Scientist: The target is an FHA domain-containing protein from Salipaludibacillus.

Target sequence: MGLDMYLIKKDLVEPDQISNEHVVLYWRKANQIHHWFVTNIQEGVDECGMFEVTFQDLTKLYHCCRSVLRQNERAPYLLPTKEGFFFGSTEYDQYFFYEIKRTKVELRNLLATFDFNKEKLYYTSWW

Starting binder: MSEKEERSEEFLKEALRIFKKGIDAVNDIEKAKKYLSELSEIFKKAIESGLDDVAAQVAGQMVFIILDVLEELEQQ

The predicted pose of the binder on its target:
């Protein structure tokens, strides 16, 4: 039980048919990252849908992560935690920054390798 | 694979190669400018070739580097 979060590449199949081969990036209970997607991609709607994300969207998230890692005091302003049922801790602690560092690294690799012209990426969450 | 798809893959492969160098060079503005210039040439050639989707991705890569460089300068 808890917040599961995915970036998936889709061959235009139904969302309920997610398999491991389609998962590009996964988070569990990274509520500050989920909050960013809800706010910036999902227009404030926190529902278990599928929302297309672009190179430009992920570039914004990458720079938020980078900024927070360089100046940790910016975390509540750039990547605030979000409370929710089983969303994990809302403390700005070592685990919070670990997830941001992992996200930064994985997004950089994704942006350097994924062909956004051939495939689309979607953010989806399950809670 | 069609001829258009092969050209697109060639442009994207070269653009991704340059992009990787660009994101590794953000704390060296002269190198970043060099790689942005190289991406700009790929962008122009993609436009001339009618490969608008490729051009759009390359433009996004250039914006990524620009924003990363600006943040680096802001932190200095």
């Amino acid at each position: 039980m808890g917040l599961d979060m995915y970036l998936i590449k889709k061959d235009l199949v139904e969302p309920d048919q997610i398999s491991n081969e389609h998962v590009v990036l996964y988070w569990r209970k990274a509520n500050q990252i989920h909050h960013w997607f809800v706010t910036n991609i999902q227009e404030g709607v926190d529902e278990c849908g599928m929302f297309e994300v672009t190179f430009q969207d992920l570039t914004k998230l990458y720079h938020c992560c980078r900024s927070v890692l360089r100046q940790n005091e910016r975390a509540p302003y750039l990547l605030p935690t979000k409370e929710g049922f089983f969303f994990g801790s809302t403390e700005y602690d070592q685990y919070f920054f670990y997830e941001i560092k992992r996200t930064k690294v994985e997004l950089r690799n994704l942006l350097a390798t994924f062909d956004f012209n051939k495939e689309k990426l979607y953010y989806t969450s399950w809670w | 694979m069609s001829e258009k798809e092969e050209r697109s893959e060639e442009f994207l492969k070269e653009a991704l190669r340059i992009f990787k160098k660009g994101i590794d060079a953000v704390n060296d503005i002269e190198k970043a400018k060099k790689y942005l210039s190289e991406l700009s040439e790929i962008f122009k050639k993609a436009i001339e070739s009618g490969l608008d989707d490729v051009a759009a991705q390359v433009a996004g890569q250039m914006v990524f580097i620009i924003l990363d460089v600006l943040e680096e300068l802001e932190q200095q």

Colleague: All structures and binding outcomes here are computed, and none has been checked by experiment.

Scientist: What does L16F+V26Q+Q57K do to the binder?

Colleague: Predicted binding is weaker. In the parent, Leu16 on helix 1 rests against the target's Ala112. The binder's Val26, in a loop, and Gln57, on helix 3, only graze the target. The mutant cannot be placed reliably, so the cause is unclear.

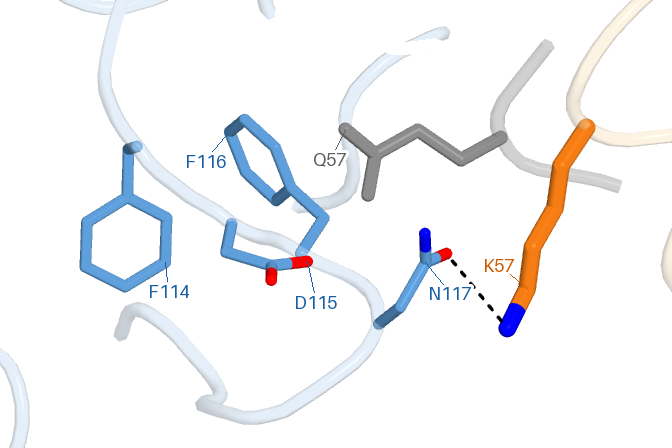
Q57K beside target residues Phe114 to Asn117, with the old side chain gray, the new one orange and the target's residues blue. Only one of the repeated predictions is pictured each time, with dashes for its possible hydrogen bonds; the description keeps to bonds found in a majority of the models.

Scientist: And F64L?

Colleague: It is computed to be unfavorable. Phe64 on helix 3 sits against the target's Phe55, Thr59, Tyr62 and Leu111, a largely hydrophobic patch. Leucine's contacts are uncertain, but with this parent's surrounding residues it may fit less snugly.

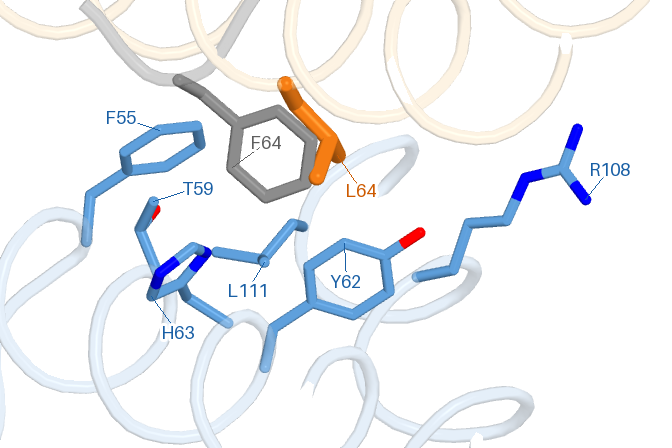
F64L among the target's Phe55, Thr59, Tyr62 and Leu111.

Scientist: How about L16Y+F19H+D68Y+E71L?

Colleague: This mutant is expected to be a weaker binder. The parent's Leu16 and Phe19 touch the target's Ala112, while its Asp68 and Glu71 form salt bridges with the target's Arg66. No dependable pose emerges, though losing those charges and making position 19 more polar could both matter.

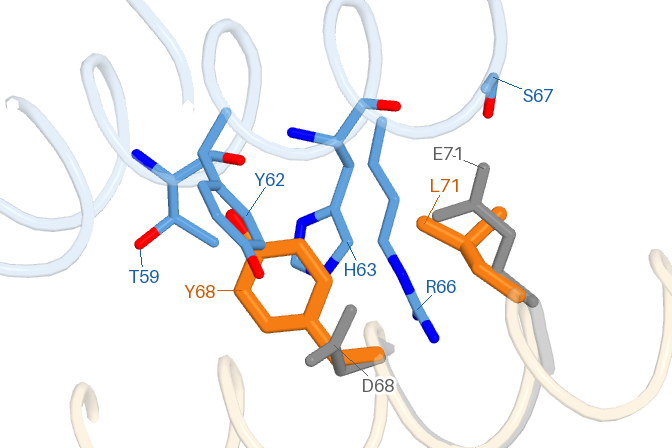
D68Y+E71L overlaid on the parent's pose, near the target's His63, Arg66 and Ser67.

Scientist: What does F19H do alone?

Colleague: It is predicted to diminish binding. Phe19 on helix 1 nestles against the target's Phe55, Leu111 and Ala112. Histidine's placement is unresolved, but a smaller, polar ring probably suits these nonpolar neighbors less well.

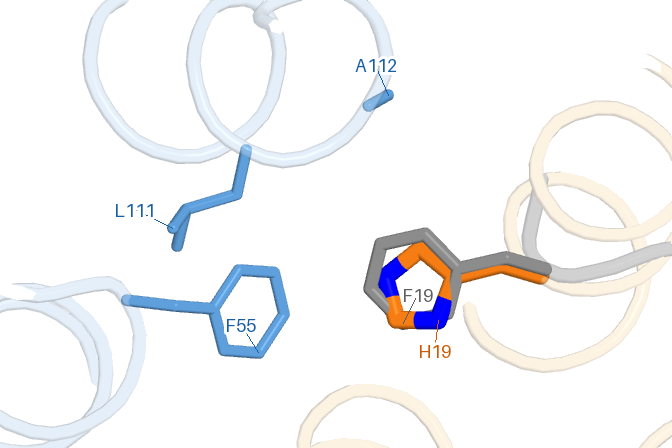
F19H overlaid on the parent's pose, beside the target's Phe55, Leu111 and Ala112.

Scientist: And F19G+D24N+L67F?

Colleague: The combination is predicted to be harmful. It removes the binder's Phe19 ring, neutralizes Asp24, which pairs with the target's Arg108, and enlarges Leu67, which touches the target's His63. Without a trustworthy structure, I cannot divide the blame.

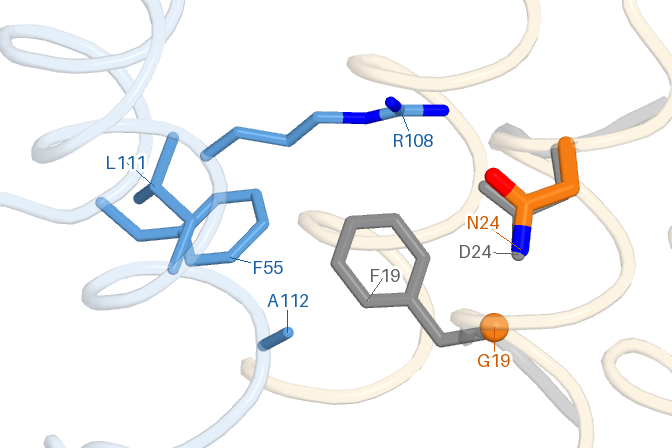
F19G+D24N overlaid on the parent's pose, near the target's Phe55, Arg108 and Ala112.

Scientist: What happens with K20Y+F64H+D68Q+E71K?

Colleague: Predicted binding is much weaker. In the parent, Lys20 touches the target's Ala112, Phe64 covers the hydrophobic patch, and Asp68 and Glu71 pair with the target's Arg66. The new contacts are unknown, but histidine brings polarity to the patch, and Lys71 could repel that arginine.

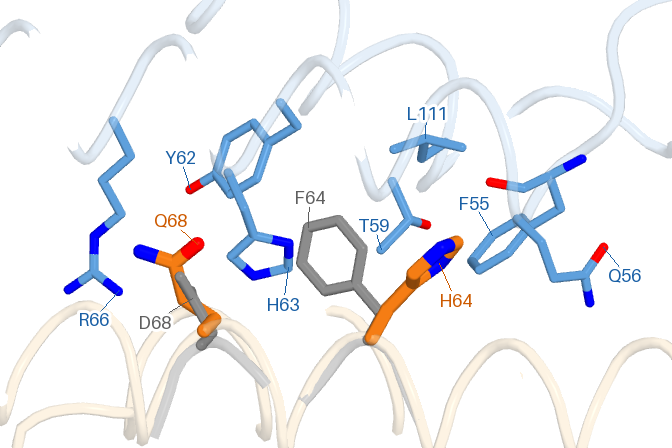
F64H+D68Q overlaid on the parent's pose, near the target's Phe55, Tyr62 and Arg66.

Scientist: And F19G by itself?

Colleague: It is computed to be unfavorable. Glycine has no side chain to offer the target's Phe55, Leu111 and Ala112. Although the pose is uncertain, this and F19H suggest that position 19 needs nonpolar bulk.

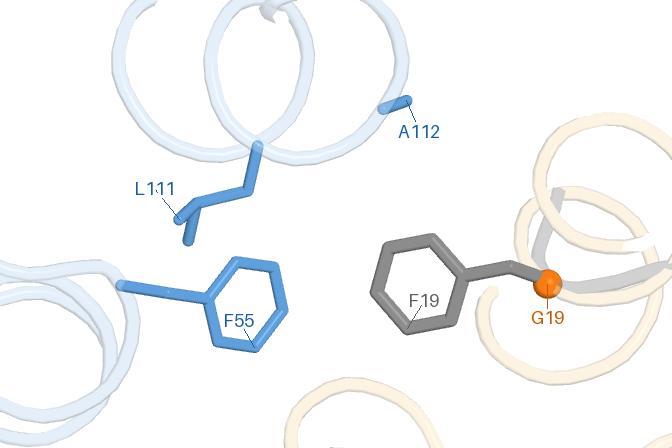
F19G overlaid on the parent's pose, beside the target's Phe55, Leu111 and Ala112.

Scientist: What about its neighbor, K20M?

Colleague: That replacement is predicted to diminish binding. Lys20 lies against the target's Ala112, near the end of a target helix, where exposed backbone carbonyls can favor a positive charge. Methionine may forfeit that attraction, though there is no reliable model to show it.

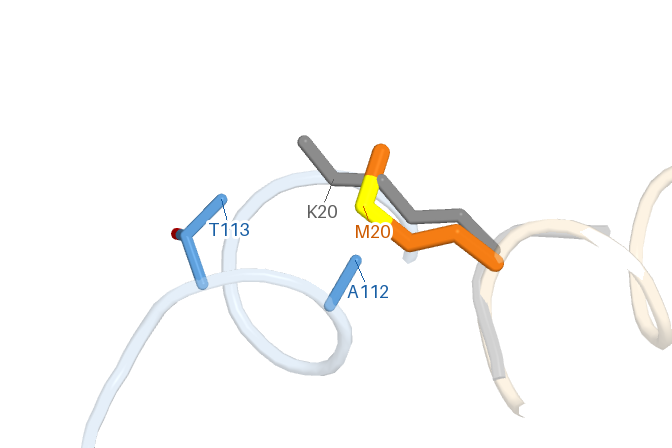
K20M beside the target's Ala112 and Thr113.

Scientist: How does F64Y fare?

Colleague: It is expected to be a weaker binder, so the starting design remains the parent. Tyrosine adds a hydroxyl to the ring that meets the target's hydrophobic patch. That group may be hard to accommodate in this setting, but its position is unresolved.

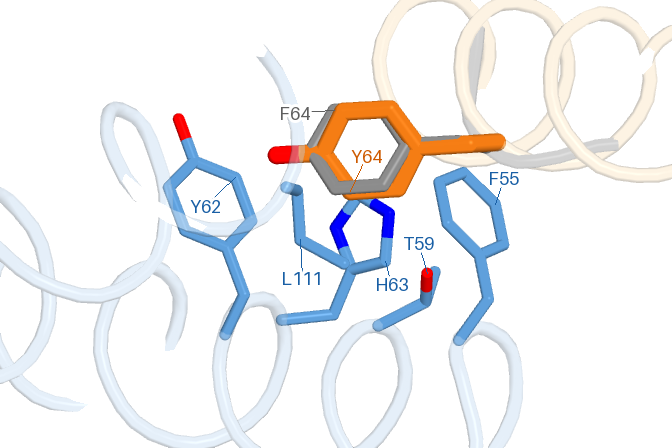
F64Y among the target's Phe55, Thr59, Tyr62 and Leu111.

Scientist: And K20R+Q57Y+F64Y+L67V?

Colleague: Predicted binding is stronger, and this mutant becomes the parent. Arg20 hydrogen-bonds to the backbone of the target's Ala112, where lysine only made packing contact. Tyr57 lies against the target's Phe55 and Phe116, whereas glutamine hardly reached the surface. Tyr64 leaves the target's Phe55 but hydrogen-bonds with its Tyr62 and, through the backbone, its His63. Val67 retains leucine's contact with that histidine.

Since F64Y alone is predicted to be harmful, its companions presumably either outweigh it or help it fit. None can be credited individually.

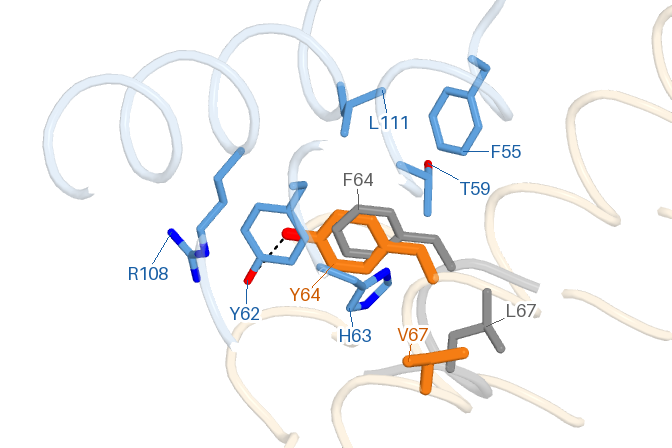
F64Y+L67V near the target's Thr59, Tyr62, His63 and Leu111.

Scientist: What does K13D+V63S+Y64L do to that parent?

Colleague: It is predicted to boost binding greatly, and all three replacements carry forward. Ser63 on helix 3 hydrogen-bonds to the target's His63, and Asp13 on helix 1 brushes the target's Asn117. Neither position had a steady contact before. Leu64 gives up tyrosine's hydrogen bonds but stays against the target's Thr59 and Leu111.

The binder also shifts. Its Arg20 reaches the backbone of the target's Thr113, and its Val67 meets the target's Tyr62 and Arg66, while its Asp24 loses the salt bridge to the target's Arg108. Leucine at 64 is computed to be unfavorable in the starting design, so its value seems to depend on its neighbors and the pose.

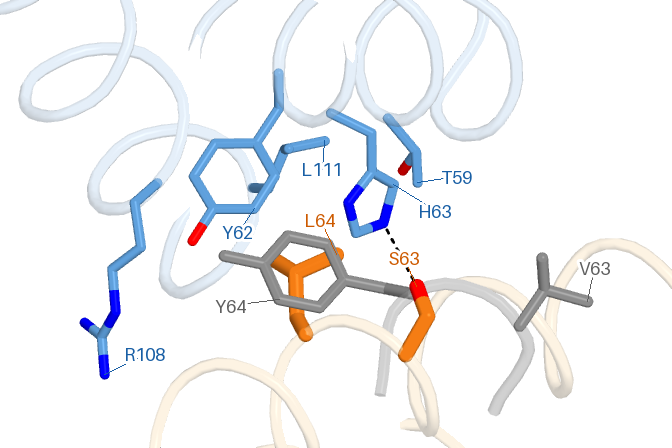
Y64L+V63S near the target's Thr59, Tyr62, His63 and Leu111.

Scientist: How about F19W+R20P+D53S+V67E?

Colleague: This is expected to be a much weaker binder. The parent's Arg20 bonds to the target's Thr113 backbone, which proline cannot do, and proline may also distort helix 1. Glu67 puts a charge where valine lies against the target's Tyr62 and Arg66, and Trp19 may crowd the target's Ala112. Binder Asp53 has little contact to lose. With no settled pose, these remain inferences.

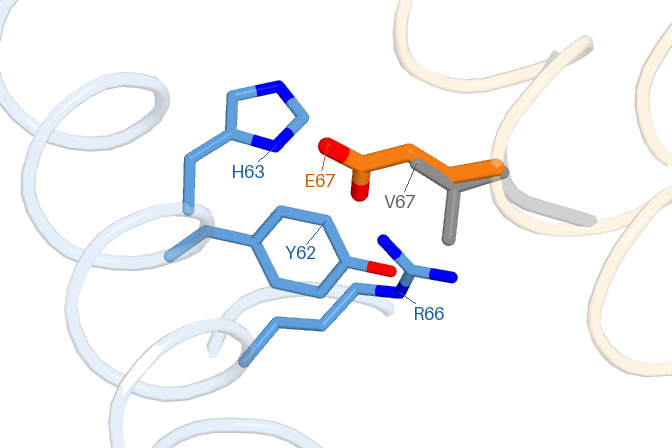
V67E overlaid on the parent's pose, beside the target's Tyr62, His63 and Arg66.

Scientist: And L12H+D13T+L70W+E74Q?

Colleague: Predicted binding is far weaker. His12 on helix 1 still touches the target's Asn117 but lacks leucine's backbone hydrogen bond to it. Gln74 on helix 3 loses glutamate's salt bridge with the target's Arg70, and binder Glu71 loses its link to the target's Lys104. Thr13 and Trp70 make no lasting contact. The missing polar interactions plausibly contribute, but no replacement is isolated.

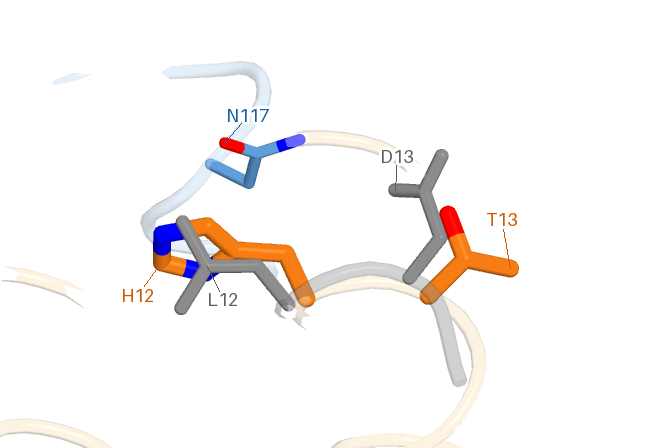
L12H+D13T beside the target's Asn117.

Scientist: What about E41S?

Colleague: It is predicted to be harmless, with essentially no change, and the parent stays. Position 41 is on helix 2, where neither glutamate nor serine steadily engages the target.

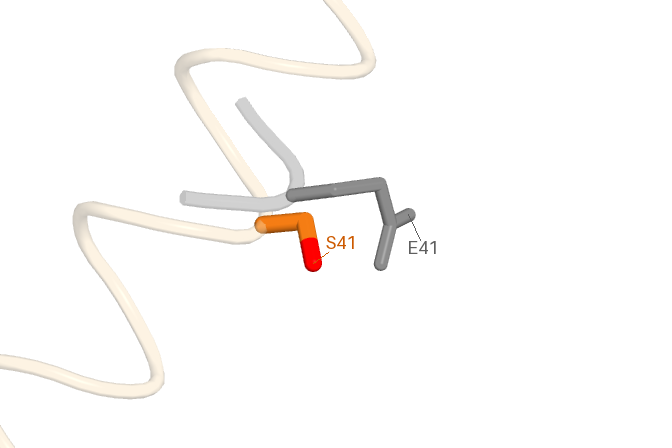
E41S, with no target residue close enough to be drawn.

Scientist: What follows from F19A+I23Q+Q61E+E71D?

Colleague: It is computed to be highly unfavorable. The parent's Phe19, Ile23 and Gln61 rest against the target's Ala112, Arg108 and Phe55, respectively, and its Glu71 bridges the target's Arg66 and Lys104. The mutant's arrangement is uncertain, but it sheds nonpolar surface and adds charge near an aromatic ring, and aspartate may be too short for those bridges.

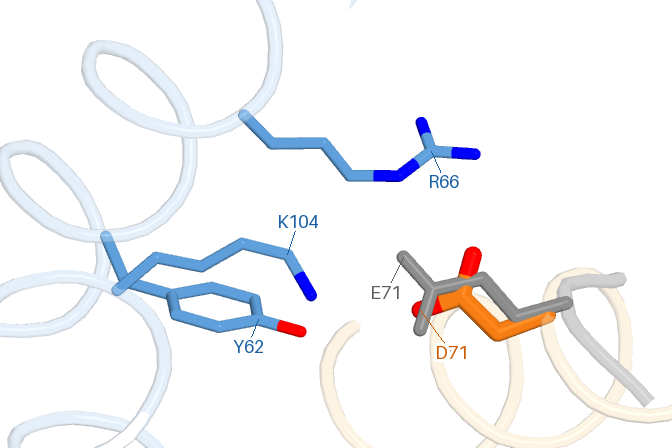
E71D overlaid on the parent's pose, near the target's Tyr62, Arg66 and Lys104.

Scientist: And G60A?

Colleague: It is predicted to be helpful, giving a new parent. Gly60 on helix 3 only skims the target's Phe55 and Thr59, whereas alanine sits against both and the neighboring Gln56. Binder Tyr57 also gains a hydrogen bond to the target's Asn117. The methyl group probably fills a small gap and may steady the helix.

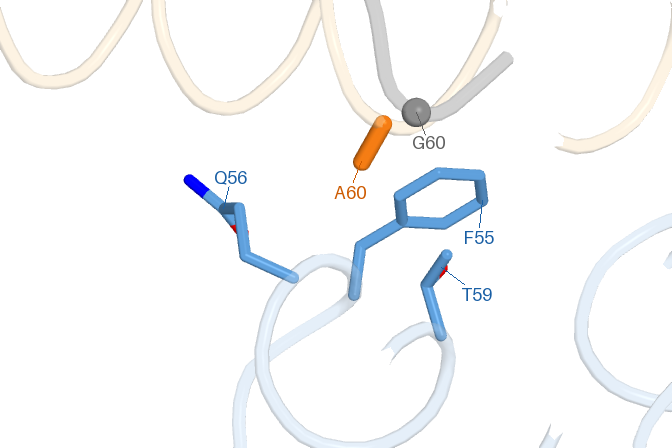
G60A beside the target's Phe55, Gln56 and Thr59.

Scientist: How does A60Q+S63A+E74D fare?

Colleague: It is predicted to diminish binding sharply, so the parent stays. Gln60 keeps contact with the target's Phe55 and Gln56 but loses Thr59. Ala63 lacks the hydroxyl that bonds to the target's His63, and Asp74 no longer pairs with the target's Arg70, suggesting that reach matters as well as charge. Any of these losses could contribute.

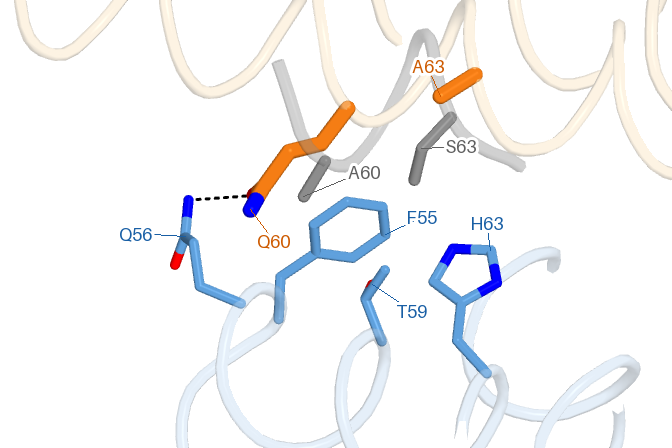
A60Q+S63A near the target's Phe55, Gln56, Thr59 and His63.

Scientist: What about F19Y+R20F+A56L+L64R?

Colleague: This mutant is expected to be a far weaker binder. The parent's Leu64 sits among the target's Phe55, Thr59, Tyr62 and Leu111, where arginine's charge would probably be costly to bury. Phe20 cannot make arginine's hydrogen bonds to the target's backbone at Ala112 and Thr113. Tyr19 adds a hydroxyl to the ring that meets the target's Phe55 and Ala112, and Leu56 adds bulk where alanine just brushes the target's Gln56. The mutant's pose is unreliable, so their separate effects are unknown.

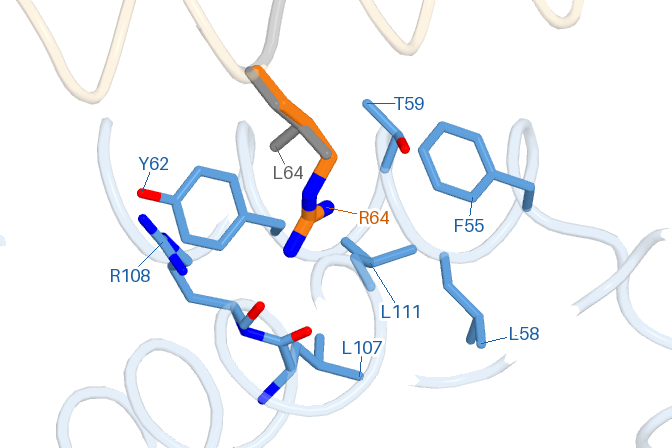
L64R overlaid on the parent's pose, among the target's Phe55, Thr59, Tyr62 and Leu111.

Scientist: Which design is best overall?

Colleague: The one carrying K13D+K20R+Q57Y+G60A+V63S+F64L+L67V. It is expected to be a much stronger binder than the start, and its interface is modelled with confidence.

Final binder: MSEKEERSEEFLDEALRIFRKGIDAVNDIEKAKKYLSELSEIFKKAIESGLDDVAAYVAAQMSLIIVDVLEELEQQ

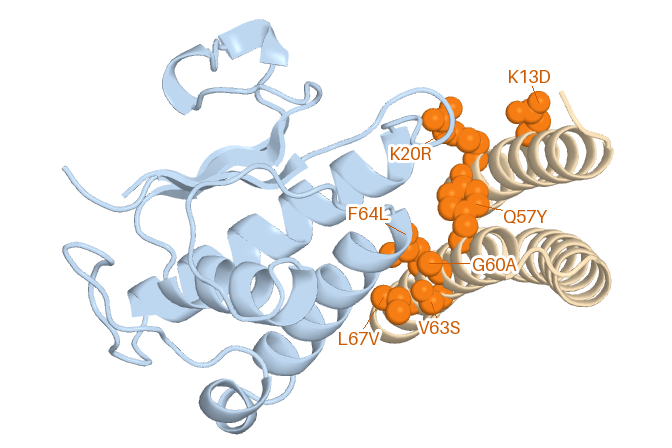
The whole final complex, with the target pale blue, the binder pale orange and side chains that differ from the start as orange spheres.

Scientist: So what does this target want from a binder?

Colleague: The predictions favor a helix 3 that covers the target's Phe55, Thr59, Tyr62 and Leu111 with closely fitting side chains: small Ala60, aliphatic Leu64 and Val67, and Tyr57 and Gln61 alongside. Helix 1 adds nonpolar bulk through Phe19 and Ile23.

Around that core, they favor a small hydroxyl at binder position 63 for the target's His63, and arginine at binder position 20 for the target's backbone at Ala112 and Thr113. Binder acids complement the target's basic residues: Asp68 with Arg108, Glu71 with Arg66 and Lys104, and Glu74 with Arg70. Among the gains, only Ala60 is isolated by a single replacement.

The predictions argue against a tiny or polar residue at binder position 19 and methionine at 20. Less directly, from combined replacements, they also discourage charges in the packed core, proline in helix 1, and shortening or neutralizing the binder's Glu71 and Glu74.